# Fitting a nanobody to an XRE-family helix-turn-helix domain

How does a binder grip a surface where a few nonpolar side chains lie among lysines, arginines and acidic residues? Covering a charged group costs it water, so the binder must supply a partner or leave the charge exposed. This is the problem posed by a mostly helical site on the XRE-family helix-turn-helix domain of a DNA-binding transcriptional regulator from Bacillaceae.

Target sequence: MENNKTIKIGRLLAKVRSVKRLSQEDVEWASHISRKTISNLENDEQIPNLYTFGKLAKALGMKPSDLLIEIEKNTNYLLVIDQETEEKD

Starting nanobody: QVQLVESGGGLVQPGGSLRLSCAASRSISSFFWAGWYRQAPGKERESVASHFSSGLTLYADSVKGRFTISRDNAKNTVYLQMNSLKPEDTAVYYCTTLEDDETELSWGQGTQVTVSS

Predicted complex (target, then binder):
């Protein structure tokens, strides 16, 4: 029985890229993040650090704060954060 | 398979206003994103305004402060209010949407906006 939730933001990142009409290659050129890394982020095989997140948001034509709003509202981000901070060691 | 029908385009003098409407064949409450693109003669399509399901709106720098995107879920309609129009706003304006379950944009046929004295 699975007793853990993993943050899943990759589908949202791919949807934002789609509405901006950008390929992964376009994002690579604009962000200097490799296409392999972008693919891993979109498939939830990797979670971005703060610097990678900022470069990704800028390449998507968004403030990092605006991209984070979409993540909070459209993924399990806040749910997982709440669960982990309410747990006792 | 969502169908989008734009209306409200036309000829207007510089400084004038127009309101574009985009009627959707399905409930827009399920849309992740709705927005407007435009294409001027000899130029690539460019994003004008975006409305995310979260309520976030984003605008191209060239229209910020003059254009306002909104949506009316009861009427299944997305709007673009265009004020203080300039000749460089002349373009075909396309309504676009992305439903929650889709990965590709849906597009309307476009409506012509011409700003000329």
């Amino acid at each position: 029985m699975e007793n853990n939730k993993t943050i899943k933001i990759g589908r949202l990142l791919a949807k934002v890229r789609s509405v901006k009409r950008l390929s992964q290659e376009d994002v690579e050129w604009a962000s200097h993040i490799s296409r392999k890394t972008i693919s891993n982020l979109e498939n939830d095989e990797q979670i971005p650090n703060l610097y990678t997140f900022g470069k990704l948001a800028k390449a998507l034509g968004m403030k990092p704060s605006d991209l984070l709003i979409e993540i909070e509202k459209n993924t399990n981000y806040l749910l997982v954060i709440d669960q982990e901070t309410e747990e006792k060691d | 398979q969502v169908q989008l029908v734009e209306s409200g385009g036309g000829l207007v003098q510089p400084g004038g206003s127009l309101r574009l409407s985009c009627a959707a064949s399905r409930s827009i409450s399920s849309f992740f994103w709705a927005g407007w693109y435009r294409q001027a003669p000899g130029k690539e399509r460019e994003s004008v305004a975006s409305h995310f399901s979260s309520g976030l709106t984003l605008y191209a720098d060239s229209v910020k402060g003059r254009f306002t995107i909104s949506r009316d879920n009861a009427k299944n309609t997305v709007y673009l209010q265009m004020n203080s129009l300039k000749p460089e706003d002349t373009a075909v304006y396309y309504c676009t949407t992305l439903e929650d379950d889709e990965t590709e944009l849906s597009w309307g046929q476009g409506t012509q906006v011409t700003v000329s004295s």

All structures and outcomes here come from computational prediction and assessment of the interface, not from measurement. Residues are numbered sequentially along each chain, without an antibody numbering scheme. Each candidate makes one mutation in the nanobody and is compared with the best design so far.

## Ser54 to Asp

What does a negative charge do at this CDR2 position? The candidate ranks far lower than the start. Ser54 hydrogen-bonds to the target's Glu70 and rests against its Lys73, whereas the aspartate variant cannot be placed reliably. Repulsion from Glu70 is a plausible cause, and serine stays.

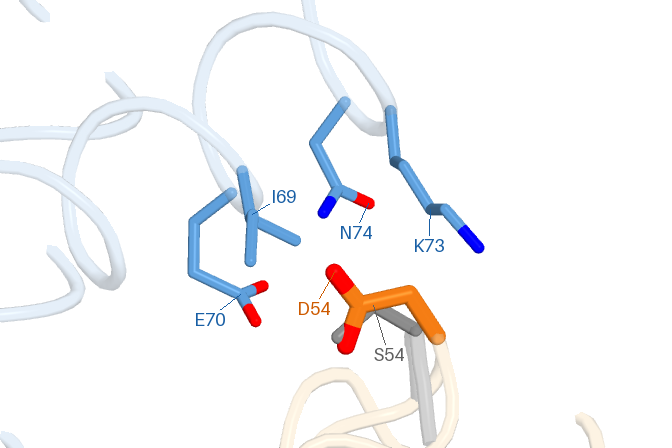
Ser54 to Asp, overlaid on the earlier pose, with the old side chain gray, the new one orange and target Ile69, Glu70, Lys73 and Asn74 blue. Throughout, dashed lines are the polar contacts of just the one model drawn; a bond that most other predictions lack is treated as absent in the text.

## Trp33 to Pro

How does proline compare with tryptophan in CDR1? Predicted binding is much weaker. Trp33 lies against target Val19, and with proline no dependable complex emerges. Losing the large ring and a backbone NH may disturb both the contact and the local fold, so tryptophan remains.

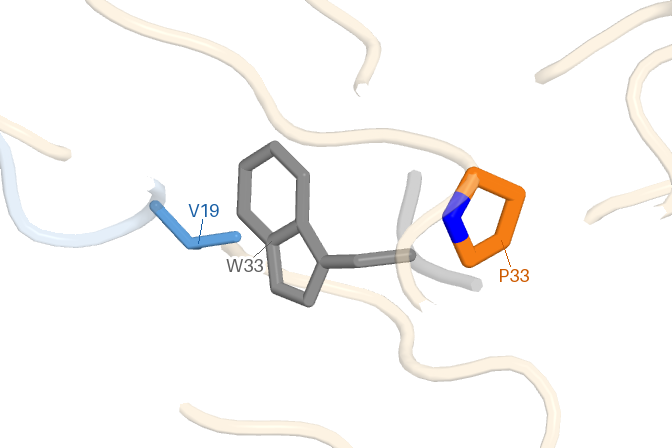
Trp33 to Pro, beside target Val19.

## Thr103 to Leu

What follows when this CDR3 threonine becomes leucine? Predicted binding is improved, and the mutation is carried forward. The backbone hydrogen bond with target Ser18 persists, while leucine adds packing against target Arg11, Ala14 and Lys15. Arginine and lysine have hydrocarbon stems that can suit a nonpolar neighbor. This apparently outweighs the loss of binder Phe32's contact with target Val19 and binder Asp100's backbone hydrogen bond with Arg11.

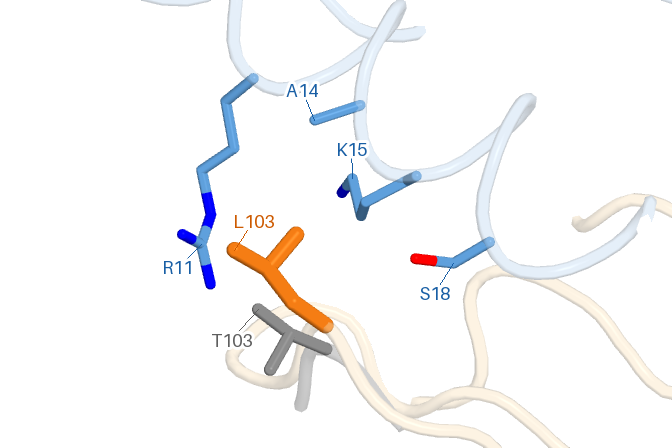
Thr103 to Leu, with target Arg11, Ala14, Lys15 and Ser18.

## Leu103 to Asp

How does an acid fare in the same place? It ranks lower, so leucine stays. Aspartate keeps the Ser18 bond and forms a salt bridge with target Arg11, but gives up leucine's packing. A backbone hydrogen bond with Arg11 shifts from binder Asp101 to Asp100, and binder Phe32 loses target Asn74. The salt bridge seems too little compensation.

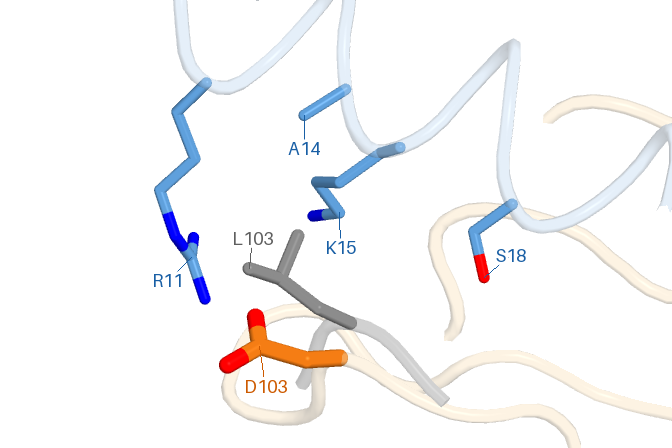
Leu103 to Asp, with target Arg11, Ala14, Lys15 and Ser18.

## Ser53 to Trp

What happens when a small CDR2 residue becomes the largest? The mutation is computed to be favorable and joins the best design so far. Ser53 hydrogen-bonds to target Asn74, while tryptophan makes no consistent contact with the target. The contacts do not explain this gain.

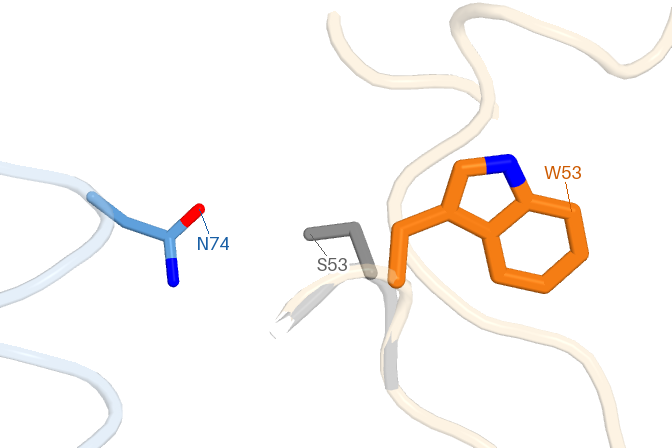
Ser53 to Trp, shown with target Asn74.

## Phe52 to His

Can histidine serve in place of this CDR2 phenylalanine? Predicted binding is greatly reduced. Phe52 touches target Val19, Met62 and Glu70, but the histidine variant has no trustworthy placement. A smaller, more polar ring probably suits these partly nonpolar surroundings poorly. Phenylalanine is retained.

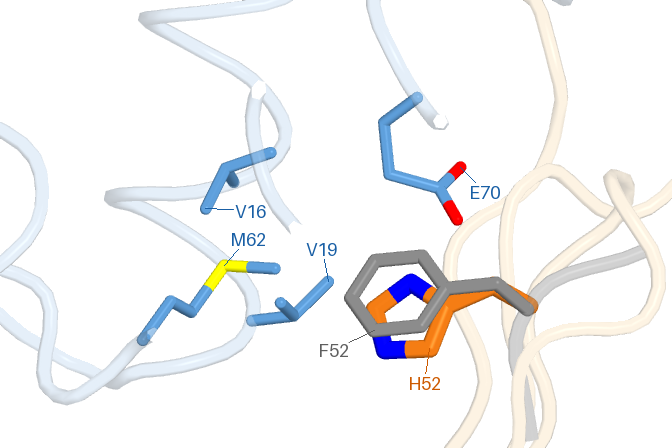
Phe52 to His, overlaid on the earlier pose, with target Val16, Val19, Met62 and Glu70.

## Leu56 to His

What about histidine farther along CDR2? This candidate ranks far lower and is dropped. Leu56 lies against target Asp66 and Glu70. Histidine touches and hydrogen-bonds to Asp66 but leaves Glu70, suggesting that the new bond cannot replace leucine's nonpolar fit.

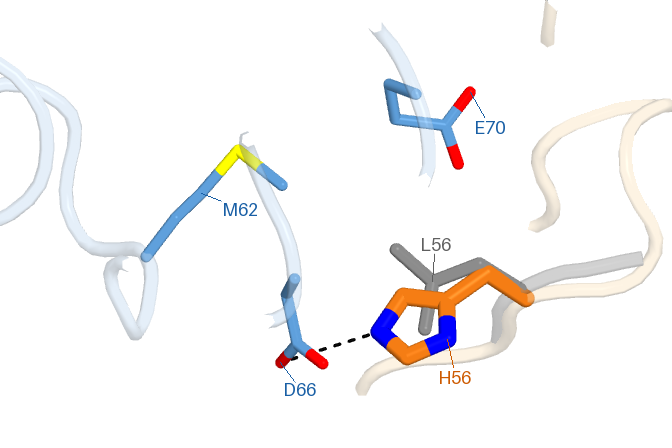
Leu56 to His, with target Met62, Asp66 and Glu70.

## Phe52 to Arg

How does a positive charge fare at position 52, near target Glu70? It is computed to be strongly unfavorable, and phenylalanine stays. The variant yields no reliable complex, so no salt bridge can be assumed. As with histidine, the likely cost is removing a nonpolar ring from target Val19, Met62 and the stem of Glu70.

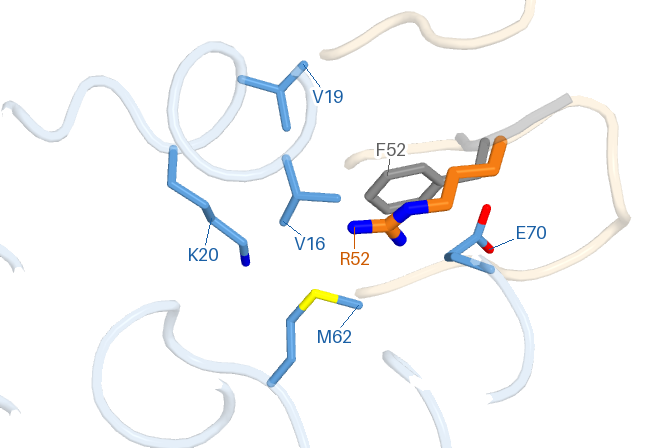
Phe52 to Arg, overlaid on the earlier pose, with target Val19, Lys20, Met62 and Glu70.

## Leu103 to Thr

What does restoring threonine do now that Trp53 is present? Predicted binding is essentially unchanged, and leucine is kept. Threonine preserves the bond with target Ser18 but loses the packing on target Arg11, Ala14 and Lys15, and binder Asp101 loses its backbone hydrogen bond with Arg11. The contacts do not explain the tie. Leucine's earlier advantage may depend on the rest of the design.

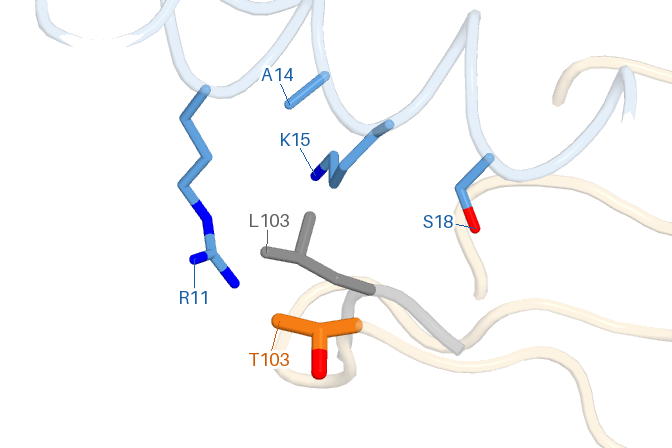
Leu103 to Thr, with target Arg11, Ala14, Lys15 and Ser18.

## Leu56 to Asn

How does an amide of roughly leucine's size compare? Predicted binding is weaker, so Leu56 remains. Asparagine touches target Asp66 and hydrogen-bonds to its backbone, and replaces the packing on target Glu70 with a hydrogen bond. Such bonds must compete with water, which may make them worth less than leucine's contact.

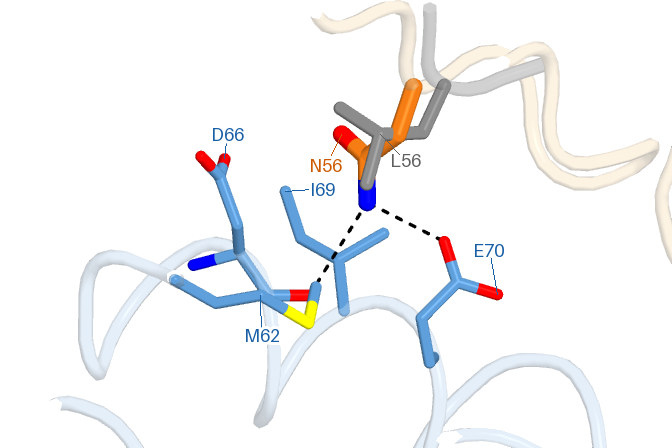
Leu56 to Asn, with target Met62, Asp66, Ile69 and Glu70.

## Leu56 to Ala

What if this side chain stays nonpolar but shrinks? The candidate ranks far lower and is set aside. Where leucine meets target Asp66 and Glu70, alanine only grazes Glu70. Together, the substitutions suggest that position 56 needs both reach and nonpolar character.

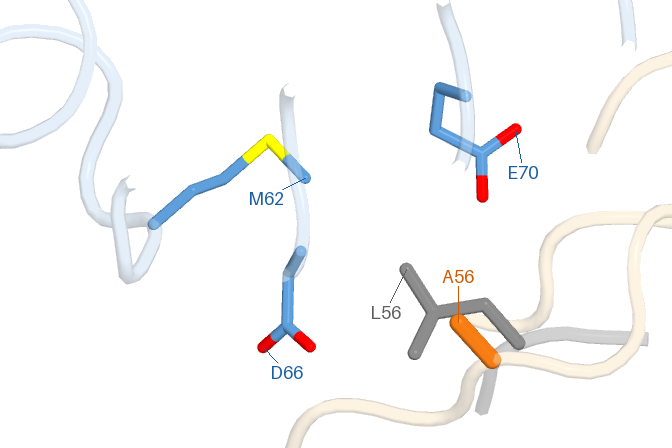
Leu56 to Ala, with target Met62, Asp66 and Glu70.

## Leu58 to Glu

What comes of making this other CDR2 leucine acidic? Predicted binding is stronger, and Glu58 is carried forward. Packing against target Met62 gives way to a salt bridge with target Lys20. That pairing appears to outweigh both the lost contact and the nearby negative charge of target Asp66.

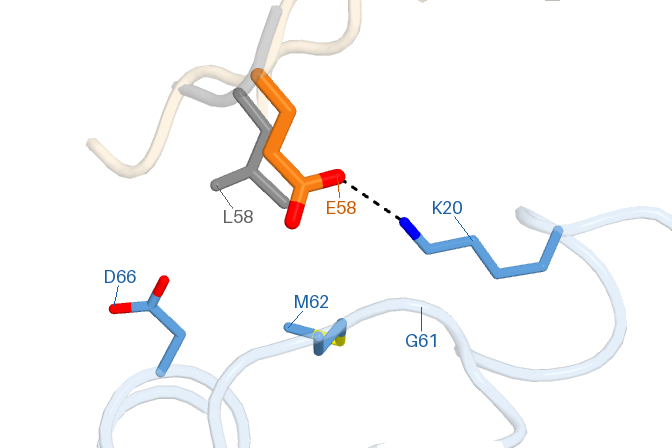
Leu58 to Glu, with target Lys20, Gly61, Met62 and Asp66.

## Phe52 to Tyr

Does adding a hydroxyl to the ring matter? The candidate ranks about the same, and phenylalanine stays. In the best design so far, Phe52 contacts target Val19 and Glu70, while tyrosine keeps only Glu70. Set beside histidine and arginine, this suggests that a benzene-type ring matters more than the Val19 contact itself.

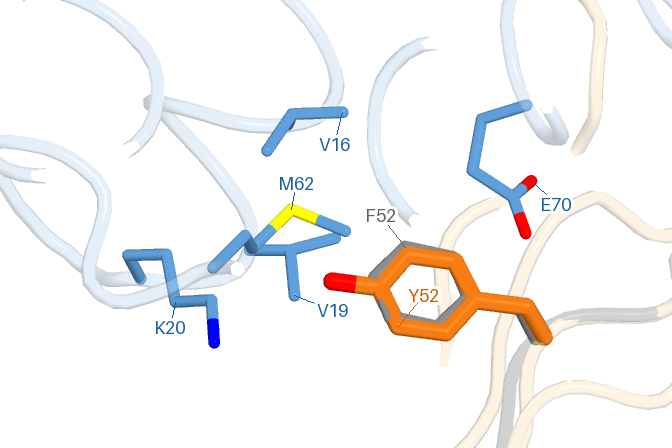
Phe52 to Tyr, with target Val19, Lys20, Met62 and Glu70.

## Leu98 to Tyr

How does a larger, aromatic residue fare here in CDR3? Predicted binding is reduced, so leucine remains. Tyrosine keeps leucine's contacts with target Lys15 and Val19 and adds Ser18. However, binder Asp100 and Asp101 lose their backbone hydrogen bonds with target Lys15 and Arg11, respectively, and binder Leu103 loses Arg11. The extra bulk probably displaces the loop.

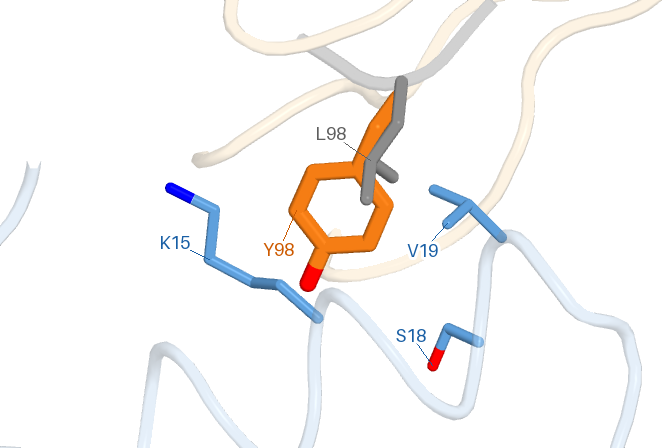
Leu98 to Tyr, with target Lys15, Ser18 and Val19.

## Leu105 to Ile

What does moving the branch point of this CDR3 side chain do? The mutation is computed to be roughly neutral and is not adopted. Isoleucine retains target Val19 and Arg21 but loses Ser18, while binder Leu103 loses target Ala14 and Lys15. Those lost contacts seem to contribute little here.

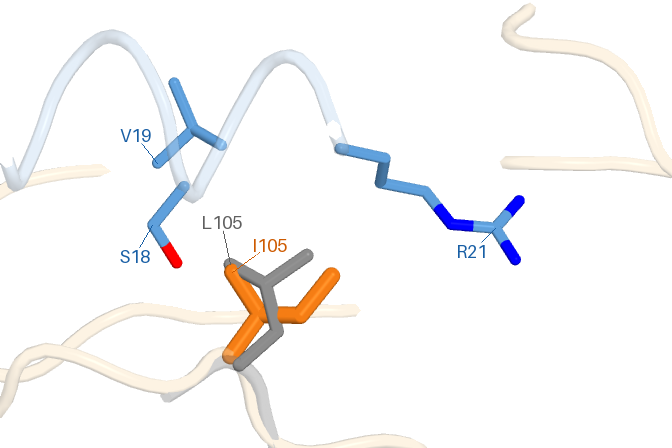
Leu105 to Ile, with target Ser18, Val19 and Arg21.

## Phe32 to Val

How does valine compare with this CDR1 ring? Predicted binding is far weaker, and Phe32 is kept. Phenylalanine spans target Leu12, Lys15, Val19 and Asn74, whereas valine merely brushes Lys15 and Asn74. It is nonpolar too, but apparently too short to fill the space.

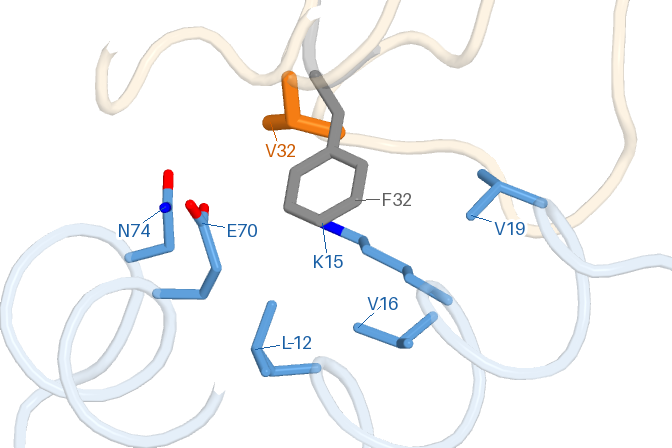
Phe32 to Val, with target Leu12, Lys15, Val19 and Asn74.

## Glu102 to Asp

What is the effect of shortening this CDR3 acid? Predicted binding is about the same, and glutamate stays. Both residues make only glancing contact with target Arg11 and Lys15, which fits a peripheral position where length matters little.

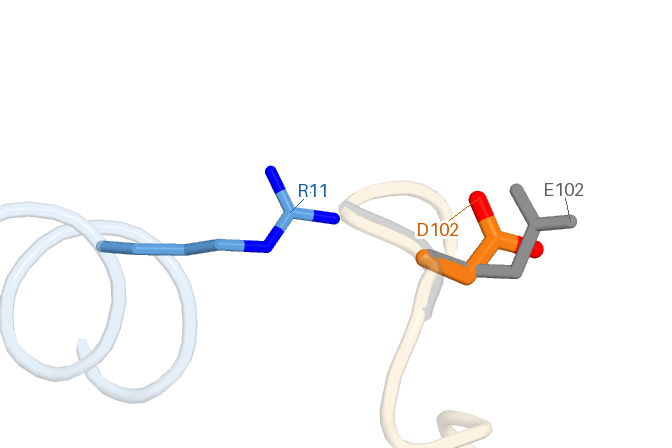
Glu102 to Asp, shown with target Arg11.

## Glu58 to His

How does histidine fare at position 58? It ranks far lower, leaving glutamate in place. Glu58 pairs with target Lys20 despite nearby target Asp66, while the histidine variant's binding arrangement is uncertain. Histidine presumably offers neither glutamate's salt bridge nor the nonpolar packing of the original leucine.

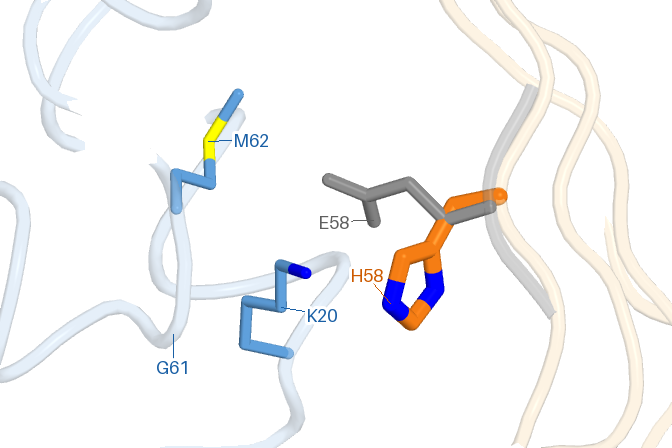
Glu58 to His, overlaid on the earlier pose, with target Lys20, Gly61 and Met62.

## Ser53 to Trp, Leu58 to Glu and Thr103 to Leu together

The best design overall carries these three mutations. It ranks far higher than the start, and its interface is predicted with confidence.

Its sequence: QVQLVESGGGLVQPGGSLRLSCAASRSISSFFWAGWYRQAPGKERESVASHFWSGLTEYADSVKGRFTISRDNAKNTVYLQMNSLKPEDTAVYYCTTLEDDELELSWGQGTQVTVSS

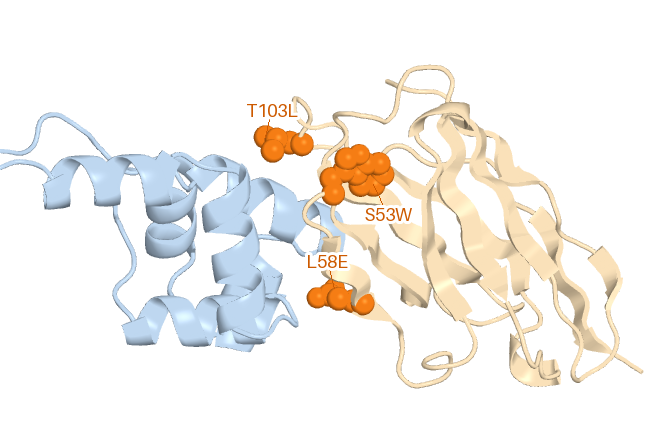
The whole final complex, with the target pale blue, the binder pale orange and the side chains that differ from the start as orange spheres.

The predictions favor nonpolar side chains gathered around target Val19 and along the stems of charged residues. On the binder, that means large rings at Phe32 and Trp33, phenylalanine or tyrosine at 52, leucine at 56 and 98, and leucine or isoleucine at 105. Framework Tyr37 and Trp107 contact target Arg21, though their importance is untested. Leu103 helps in one setting and ties with threonine in another, while Trp53 is favored for no evident contact.

The favored polar residues have specific partners: binder Ser54 with target Glu70, and binder Glu58 with target Lys20. The predictions argue against aspartate at 54 or 103, proline at 33, histidine or arginine at 52, polar replacements at 56, histidine at 58, smaller side chains at 32 or 56, and tyrosine at 98. A new hydrogen bond or salt bridge should be weighed against the packing it replaces.